# Designing a minibinder against a Xylariomycetidae antifreeze protein

This site on an antifreeze protein from Xylariomycetidae poses a problem of mixed chemistry. Its strands and loops offer few large hydrophobic side chains, and place small residues with exposed backbone alongside arginines and an aspartate. A binder has to cover that surface while keeping its charged and polar groups paired or solvated.

All structures and binding outcomes described here were computed, and none was measured.

Target sequence: MKTTIIITSLATIAQLVAANGSLRTCTGNDCSTNCAISTVTPPANGSGGCVAIPNTKSVQSVARDSGFIFTVYTDSNCNSGATAVRSGCVRGNWAAYSYDRGS

Starting binder, 87 residues: QNDGFKLSPKEEKLVLLVAKSDFIEISAAERFKKEALRLGLTLQELEDVIIESIVAMKEKYKGNMKAFREANENLLKAKDEIKREIQ

The predicted pose of the binder on its target:
Amino acid sequence: MKTTIIITSLATIAQLVAANGSLRTCTGNDCSTNCAISTVTPPANGSGGCVAIPNTKSVQSVARDSGFIFTVYTDSNCNSGATAVRSGCVRGNWAAYSYDRGS
Amino acid sequence: QNDGFKLSPKEEKLVLLVAKSDFIEISAAERFKKEALRLGLTLQELEDVIIESIVAMKEKYKGNMKAFREANENLLKAKDEIKREIQ
Repeated sequence: MKTTIIITSLATIAQLVAANGSLRTCTGNDCSTNCAISTVTPPANGSGGCVAIPNTKSVQSVARDSGFIFTVYTDSNCNSGATAVRSGCVRGNWAAYSYDRGS
Repeated sequence: QNDGFKLSPKEEKLVLLVAKSDFIEISAAERFKKEALRLGLTLQELEDVIIESIVAMKEKYKGNMKAFREANENLLKAKDEIKREIQ
């Protein structure tokens, strides 16, 4: 009688489990034209810094950490035109975003 | 979920209360809680109100991160208290 020991590698999953917030930013107003992805980690004290996104006409949240949400702004200092980014395409003349705890 | 988001008049009143109040003060959060309980919210409506309230506070405090964090702590405490009453 022989006992078979099965060893499973777990090393590669840790980075995927620690998923970050991901925001698609596009120069078209359709969330499809000339897009890039910005990623952020959950801020330690629940309030993220202001990140500039030049020449952006639409945004869409691709991924979010539980209890966090993206906000986009019409100025580059996160002072004006604040708008929550949910799962849909958010059209406007966007200049910055933040990533903030809402739960 | 919801791609096209729109507040009902009830929810909009609560978000305006946040926008016009100084949530660094605990009394503002207590007034918000009392009004939310008076109006009666589902859990989904509460979540939507809180999200839009956070957005309003981001603009109100204009990157003053200390003020925003204090206000948001009081708002989220009020959210938890309202949620317990709904449940």

In the starting model, the binder met the target mainly through helices 3 and 4. On helix 3, Asp48 and Glu52 formed salt bridges with the target's Arg86, Lys58 formed one with the target's Asp100, and Ile51, Ile54 and Val55 supplied nonpolar packing. Helix 4 lay against the target's C-terminal residues and the loop holding its Asn45 and Ser47.

Each variant was built from and compared with the working design, meaning the best design up to that point. All swaps were in the binder.

## K58Q and K62E

The variant carrying K58Q and K62E was a far poorer predicted binder, with no reliable bound structure. The binder's Lys58 had rested against the target's Tyr73 and paired with its Asp100, while Lys62 only grazed the target's Asn79. Glutamine cannot form a salt bridge, which offers a likely explanation, although the two swaps were not separated.

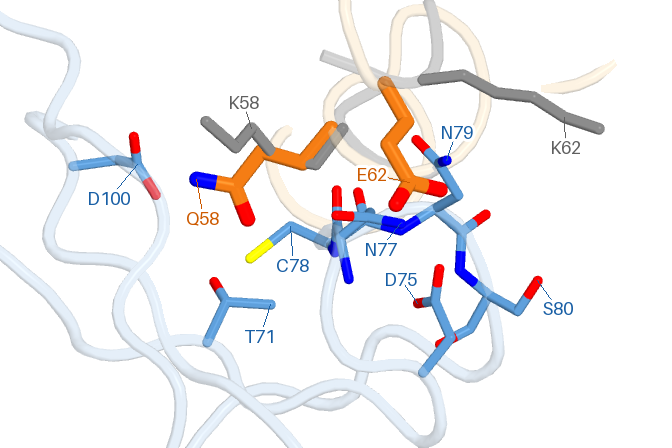
K58Q and K62E laid onto the earlier design's pose, with old side chains in gray, new ones in orange and target residues, including Thr71, Asn79 and Asp100, in blue. Throughout, dashed lines are the polar contacts of just the one model drawn; the description keeps to bonds found in a majority of the models.

## Q44E and I54T

Together, Q44E and I54T gave a better predicted binder. Binder position 44 had no lasting target contact in either form, and the smaller, more polar Thr54 lay against the target's Gly102 as isoleucine had. The binder's Asn2 newly reached the target's Val90, and its Ile51 reached the target's Ser103. The helix may have settled differently, but neither swap could be credited alone. Both entered the working design.

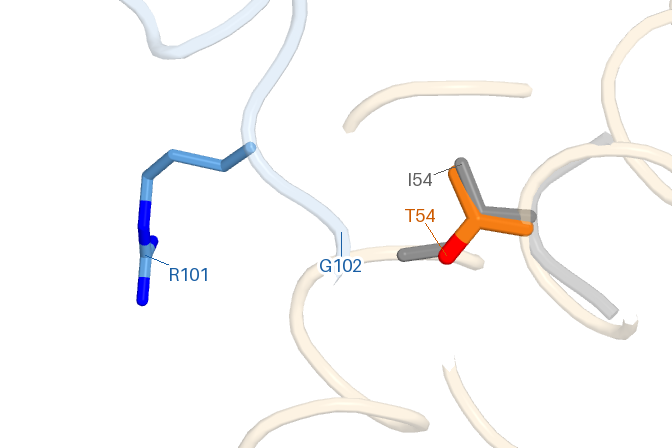
I54T beside the target's Arg101 and Gly102.

## L43E and K79Y

Combining L43E with K79Y produced a much poorer predicted binder, which could not be placed confidently on the target. The binder's Leu43 had made no consistent target contact, whereas Lys79, on helix 4, had hydrogen-bonded to the backbone of the target's Ser103. That made K79Y the more obvious suspect.

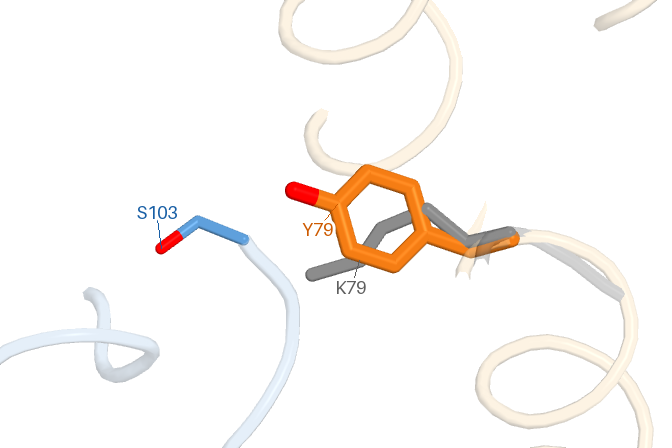
K79Y near the target's Ser103, with the variant laid onto the earlier design's pose.

## K79Y

K79Y alone also made a far poorer predicted binder, again without a dependable pose, so this swap was sufficient for a large loss. Lysine's flexible chain can bring an amine to the backbone at the target's terminal Ser103. A rigid, uncharged tyrosine probably could not reproduce that interaction.

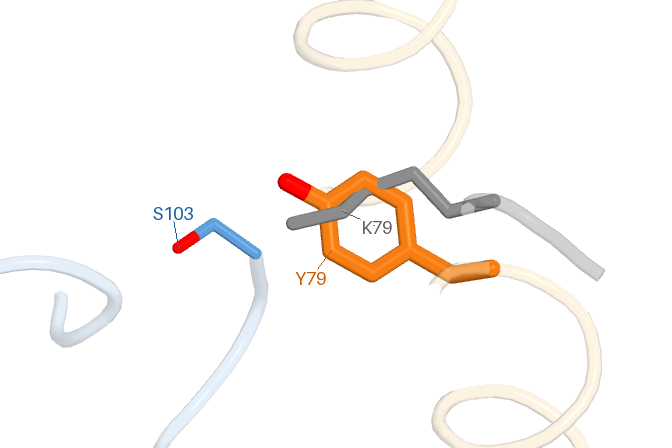
K79Y next to the target's Ser103.

## L76K

With L76K, the design became a poorer predicted binder. Leu76 on the binder's helix 4 had leaned on the target's Arg101. Lysine kept that contact and added the target's Gly102, but put a positive charge close to the arginine, and repulsion is the likely cost. Helix 3 was also affected: Ile51 lost the target's Arg86 and Ser103, and Glu47 came near the target's similarly charged Asp65.

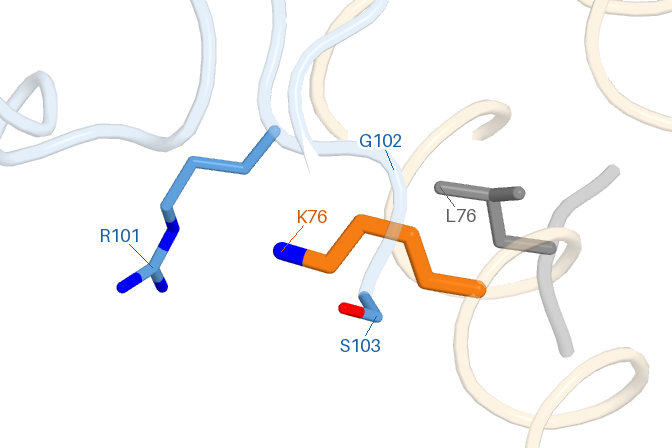
L76K with the target's Arg101, Gly102 and Ser103.

## L43E and E45Q

A far poorer predicted binder resulted from L43E and E45Q, and its position on the target was uncertain. Neither of these helix 3 residues had touched the target consistently, so the contacts did not explain the loss. Replacing leucine with a charge might have disturbed the binder's own fold, but L43E was never tested alone.

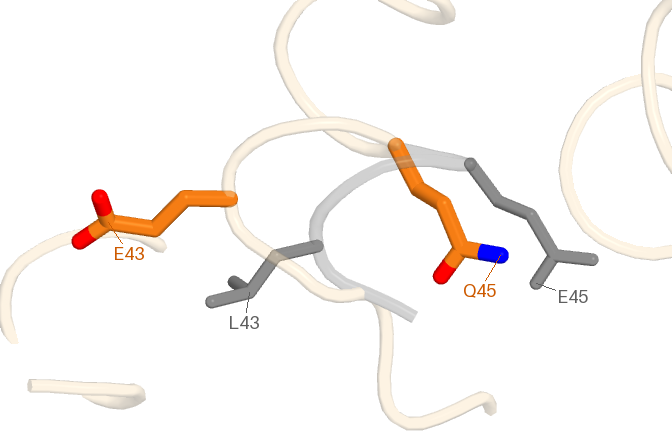
L43E and E45Q, with no target residue close enough to be drawn.

## E73K

The charge reversal E73K yielded a poorer predicted binder. Neither side chain at this helix 4 position held a contact with the target. Other contacts shifted, with the binder's Thr54 moving from the target's Gly102 to its Ile69, and the binder's Lys58 leaving the target's Tyr73. Added positive charge may have been unwelcome near an arginine-rich site, though no direct contact showed this.

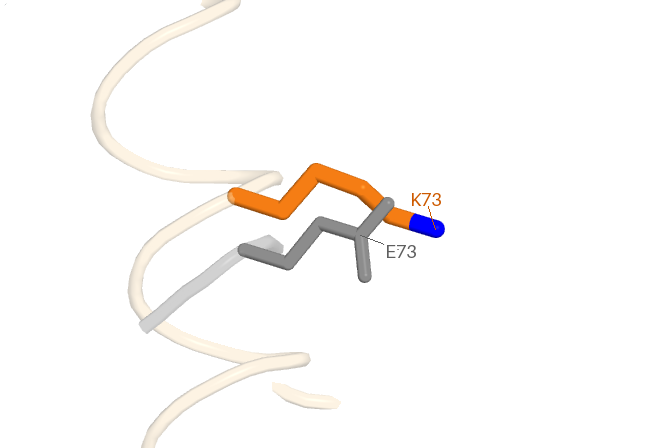
E73K, with no target residue near enough to appear.

## D3G and V55T

The pair D3G and V55T left the design a much poorer predicted binder. In the binder's N-terminal loop, Asp3 had lain against the target's Gly88, and glycine gave up that contact. On helix 3, Val55 had covered the target's Thr71, Ala82, Thr83 and Ala84, while threonine retained only Ala82 and Thr83. The hydrogen bond from the binder's Lys79 to the target's Ser103 also disappeared. A looser loop, a hydroxyl on a methyl-rich patch, or both could have been responsible.

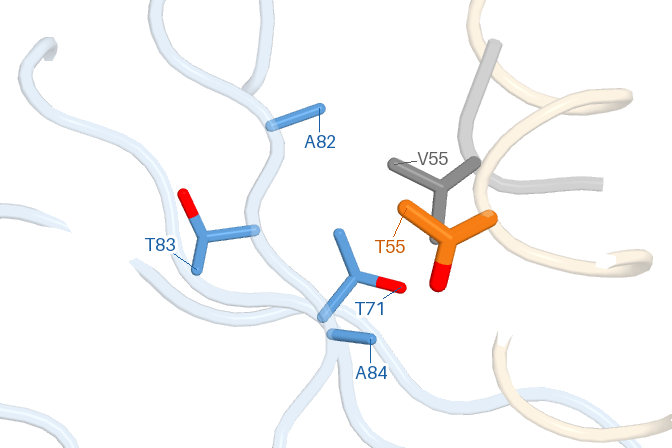
V55T over the target's Thr71, Ala82, Thr83 and Ala84.

## K58F

On its own, K58F made a far poorer predicted binder, for which no convincing complex emerged. Phenylalanine could in principle pack against the target's Tyr73 as Lys58 had, but it offers no charge to the target's Asp100. This result and the earlier variant containing K58Q both suggested that the salt bridge mattered.

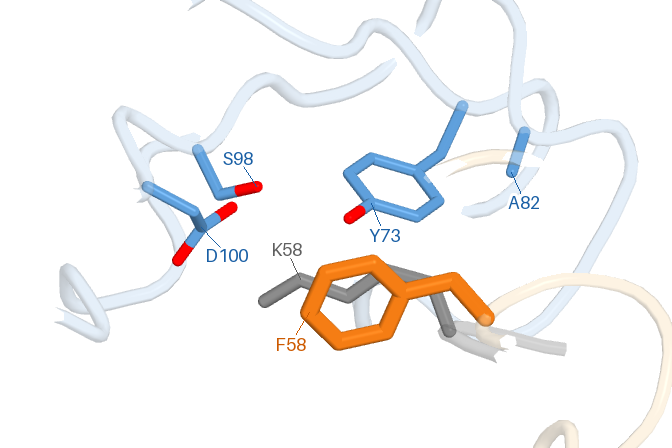
K58F among the target's Tyr73, Ala82, Ser98 and Asp100.

## V55W

The V55W variant was a far poorer predicted binder and had no well-defined pose. The binder's Val55 had fitted against the small side chains of the target's Thr71, Ala82, Thr83 and Ala84. Tryptophan was probably too bulky for this close approach, holding helix 3 away from the surface.

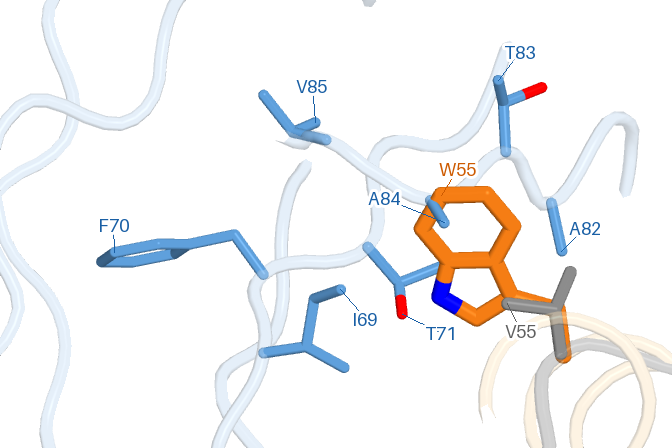
V55W laid onto the earlier design's pose, near the target's Ile69, Thr71, Ala82 and Ala84.

## E47D and K58A

Introducing E47D with K58A gave a much poorer predicted binder, without a trustworthy bound model. The binder's Glu47 had formed a salt bridge with the target's Arg64, and aspartate has less reach. Ala58 offered neither the charge that paired with the target's Asp100 nor the length that reached its Tyr73. The loss matched the other Lys58 variants, leaving the effect of E47D unknown.

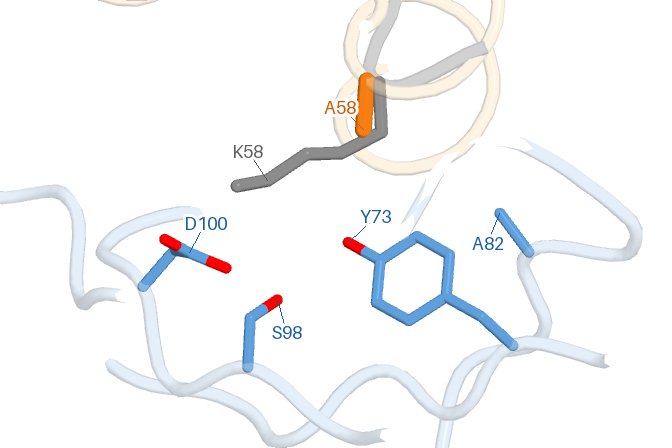
K58A laid onto the earlier design's pose, facing the target's Tyr73, Ala82, Ser98 and Asp100.

## K62L

A much poorer predicted binder came from the single swap K62L, and the model's placement of it was unreliable. Lys62, in the loop following the binder's helix 3, had rested on the target's Asn79. Leucine has no polar group to offer that residue or the solvent, but so modest a contact did not fully explain so large a loss.

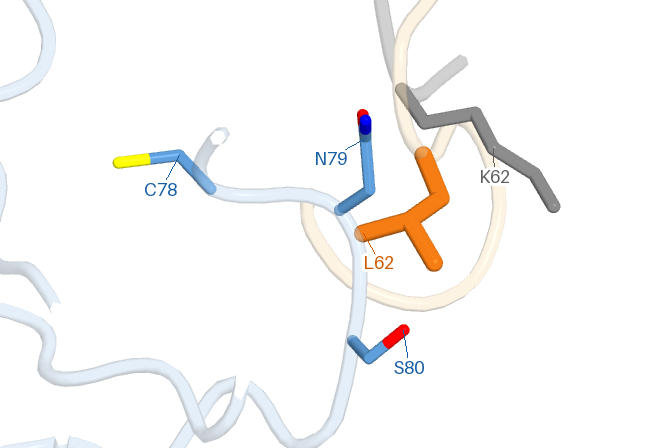
K62L near the target's Cys78, Asn79 and Ser80.

## I51G and R69H

With I51G and R69H, the design was a far poorer predicted binder and lacked a credible pose. The binder's Ile51 had nestled against the target's Ile69, Arg86 and Ser103, and its Arg69 against the target's Asn45 and Ser47. Glycine removes the side chain and tends to weaken a helix, while histidine is shorter than arginine. Either change could have mattered.

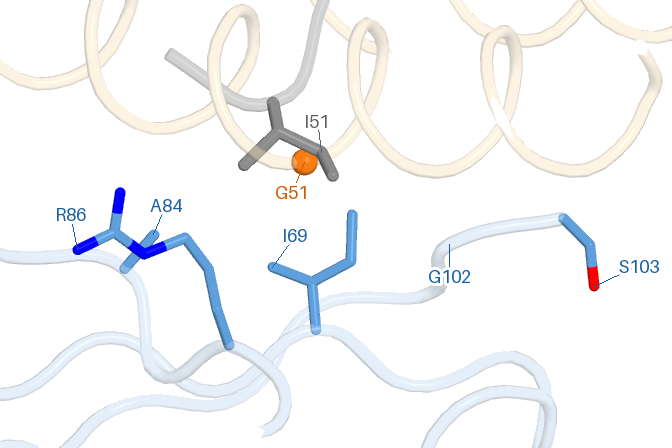
I51G beside the target's Ile69, Ala84, Arg86 and Ser103.

## I51V and E59L

The combination of I51V and E59L also proved a far poorer predicted binder, with its binding mode unresolved. Valine shortened the binder side chain that met the target's Ile69 and Arg86. Leu59 could not replace the hydrogen bond from the binder's Glu59 to the backbone of the target's Ala82. The result therefore did not establish that trimming Ile51 was harmful by itself.

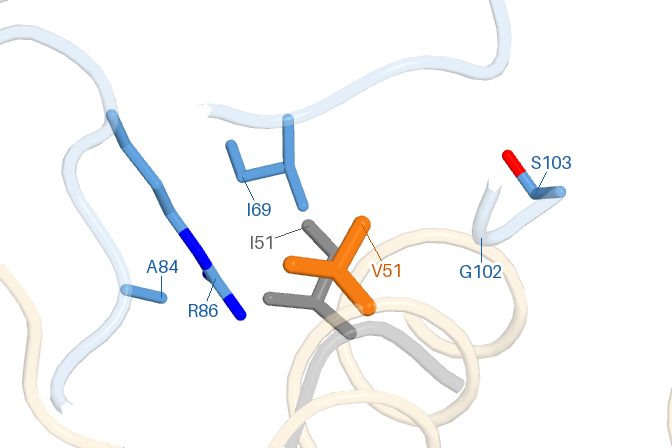
I51V facing the target's Ile69, Ala84, Arg86 and Ser103.

## E52D

E52D gave a comparable predicted binder and was not carried forward. The shorter acid on helix 3 kept the salt bridge with the target's Arg86, and the binder's Asp48 gained a backbone hydrogen bond to that arginine. The binder's Thr54 traded the target's Gly102 for its Ile69 and Asp100. At position 52, keeping the charge appeared to be enough despite the change in length.

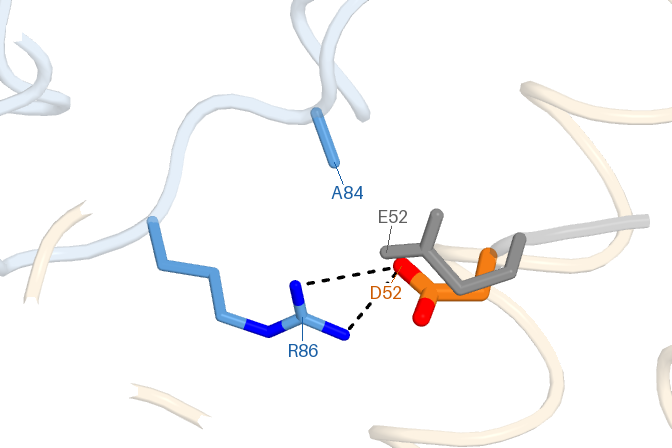
E52D with the target's Ala84 and Arg86.

## K62Y and L76M

The variant with K62Y and L76M was about as good a predicted binder as the working design, which stayed unchanged. The binder's Tyr62 only brushed the target's Asn79, while Met76 lay along the target's Arg101 and Gly102. Methionine supplied a flexible chain without the positive charge of L76K. Lysine was not essential at position 62 in this pairing, perhaps because tyrosine, unlike leucine, has a polar tip, although the swaps could have offset each other.

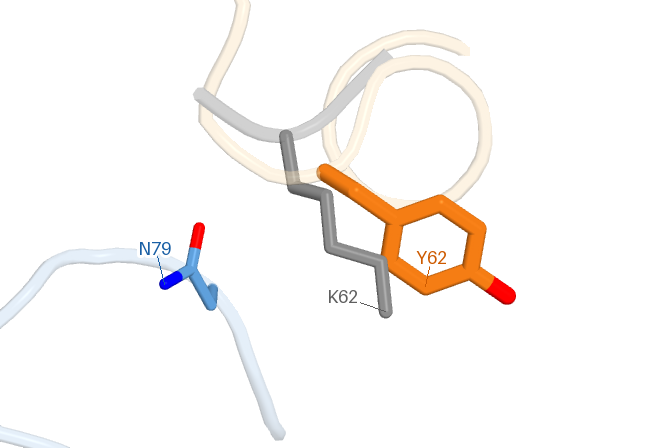
K62Y close to the target's Asn79.

## N72H

The single swap N72H produced a far better predicted binder. Asn72 on the binder's helix 4 had hydrogen-bonded to the backbone of the target's Arg101, whereas histidine only lightly touched the target's Ile69, Asp100 and Arg101. These local contacts did not explain the gain.

Elsewhere, the binder's Asp48 and Glu52 began packing against the target's Arg86, and its Asp3 against the target's Cys89, while contacts with the target's Tyr73, Gly102 and Ser103 were lost from helix 3. The ring may have favored a slightly different seating of the binder. N72H joined Q44E and I54T in the working design.

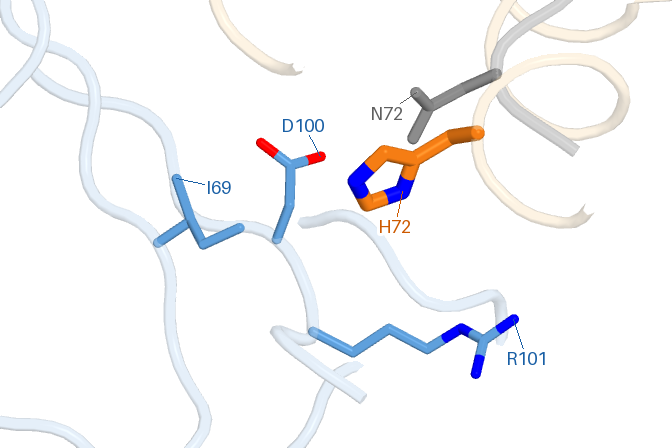
N72H near the target's Ile69, Asp100 and Arg101.

## I51W and E59V

Adding I51W and E59V made a much poorer predicted binder. The binder's Trp51 kept the target's Ile69 and Arg86 and extended to its Arg64 and Val85. Position 59 scarcely reached the target's Ala82 with either side chain. The backbone hydrogen bond between the binder's Asp3 and the target's Cys89 was lost. The large ring may have displaced the binder despite touching more residues, though valine's poor fit to helices could also have contributed.

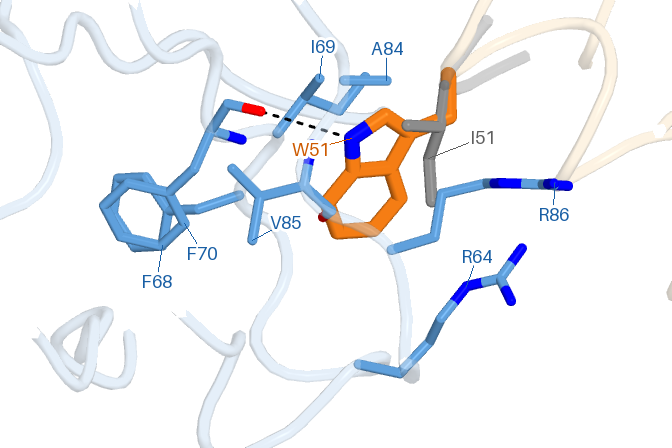
I51W among the target's Arg64, Ile69, Val85 and Arg86.

## E44K and I50Y

E44K with I50Y resulted in a poorer predicted binder. The binder's Glu44 had just reached the target's Arg64, and lysine made no lasting contact. Where the binder's Ile50 had skimmed the target's Ile69, tyrosine pressed against Ile69 and Gly102 and hydrogen-bonded to the backbone of the target's Arg101. However, the binder's Asp48 lost its packing on the target's Arg86, and its Lys62 lost a hydrogen bond to the target's Asn79. The charge reversal or the added bulk may have outweighed the new contacts.

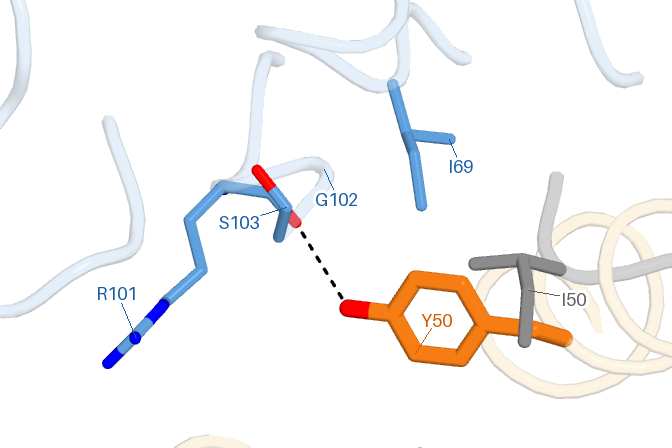
I50Y beside the target's Ile69, Arg101, Gly102 and Ser103.

## The final design

The best design overall carried Q44E, I54T and N72H. It was a far better predicted binder than the starting design, and its interface was modelled with confidence.

Final binder sequence: QNDGFKLSPKEEKLVLLVAKSDFIEISAAERFKKEALRLGLTLEELEDVIIESTVAMKEKYKGNMKAFREAHENLLKAKDEIKREIQ

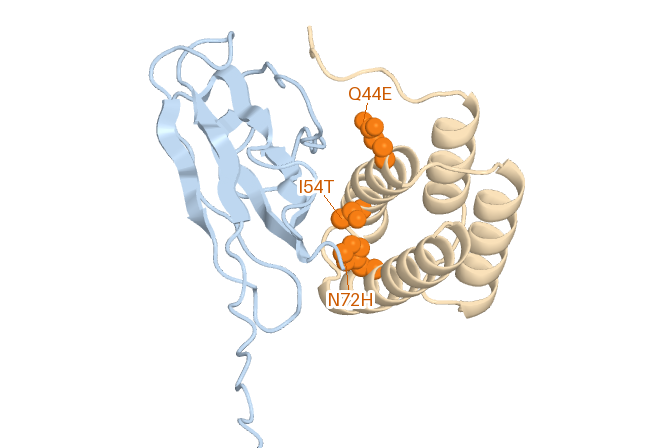
The whole final complex, with the target in pale blue, the binder in pale orange and the side chains that differ from the start as orange spheres.

## What the target wants from a binder

The predictions favored complementary charges on binder helix 3: acids at positions 48 and 52 for the target's Arg86, and lysine at 58 for its Asp100. Either glutamate or aspartate served at 52, while every variant that removed Lys58 fared far worse. Between these anchors, they favored medium-sized nonpolar residues, with Ile51 against the target's Ile69 and Arg86, and Val55 on its Thr71, Ala82 and Ala84. The evidence for Ile51 came only from paired swaps, as did that for Glu44 and Thr54.

On binder helix 4, the models favored histidine at 72, the clearest single gain, along with leucine or possibly methionine at 76 against the target's Arg101. Lysine at 79 supplied a hydrogen bond to the target's C-terminal backbone. In the binder's loops, Asp3 met the target's Cys89 and Arg91, and position 62 beside the target's Asn79 accepted lysine or, in one pairing, tyrosine.

The predictions argued against large aromatics at binder positions 55, 58 and 79, and probably 51, as well as leucine at 62 and positive charge at 73 or 76. Extra contacts from a bigger side chain were no guarantee of a better predicted binder.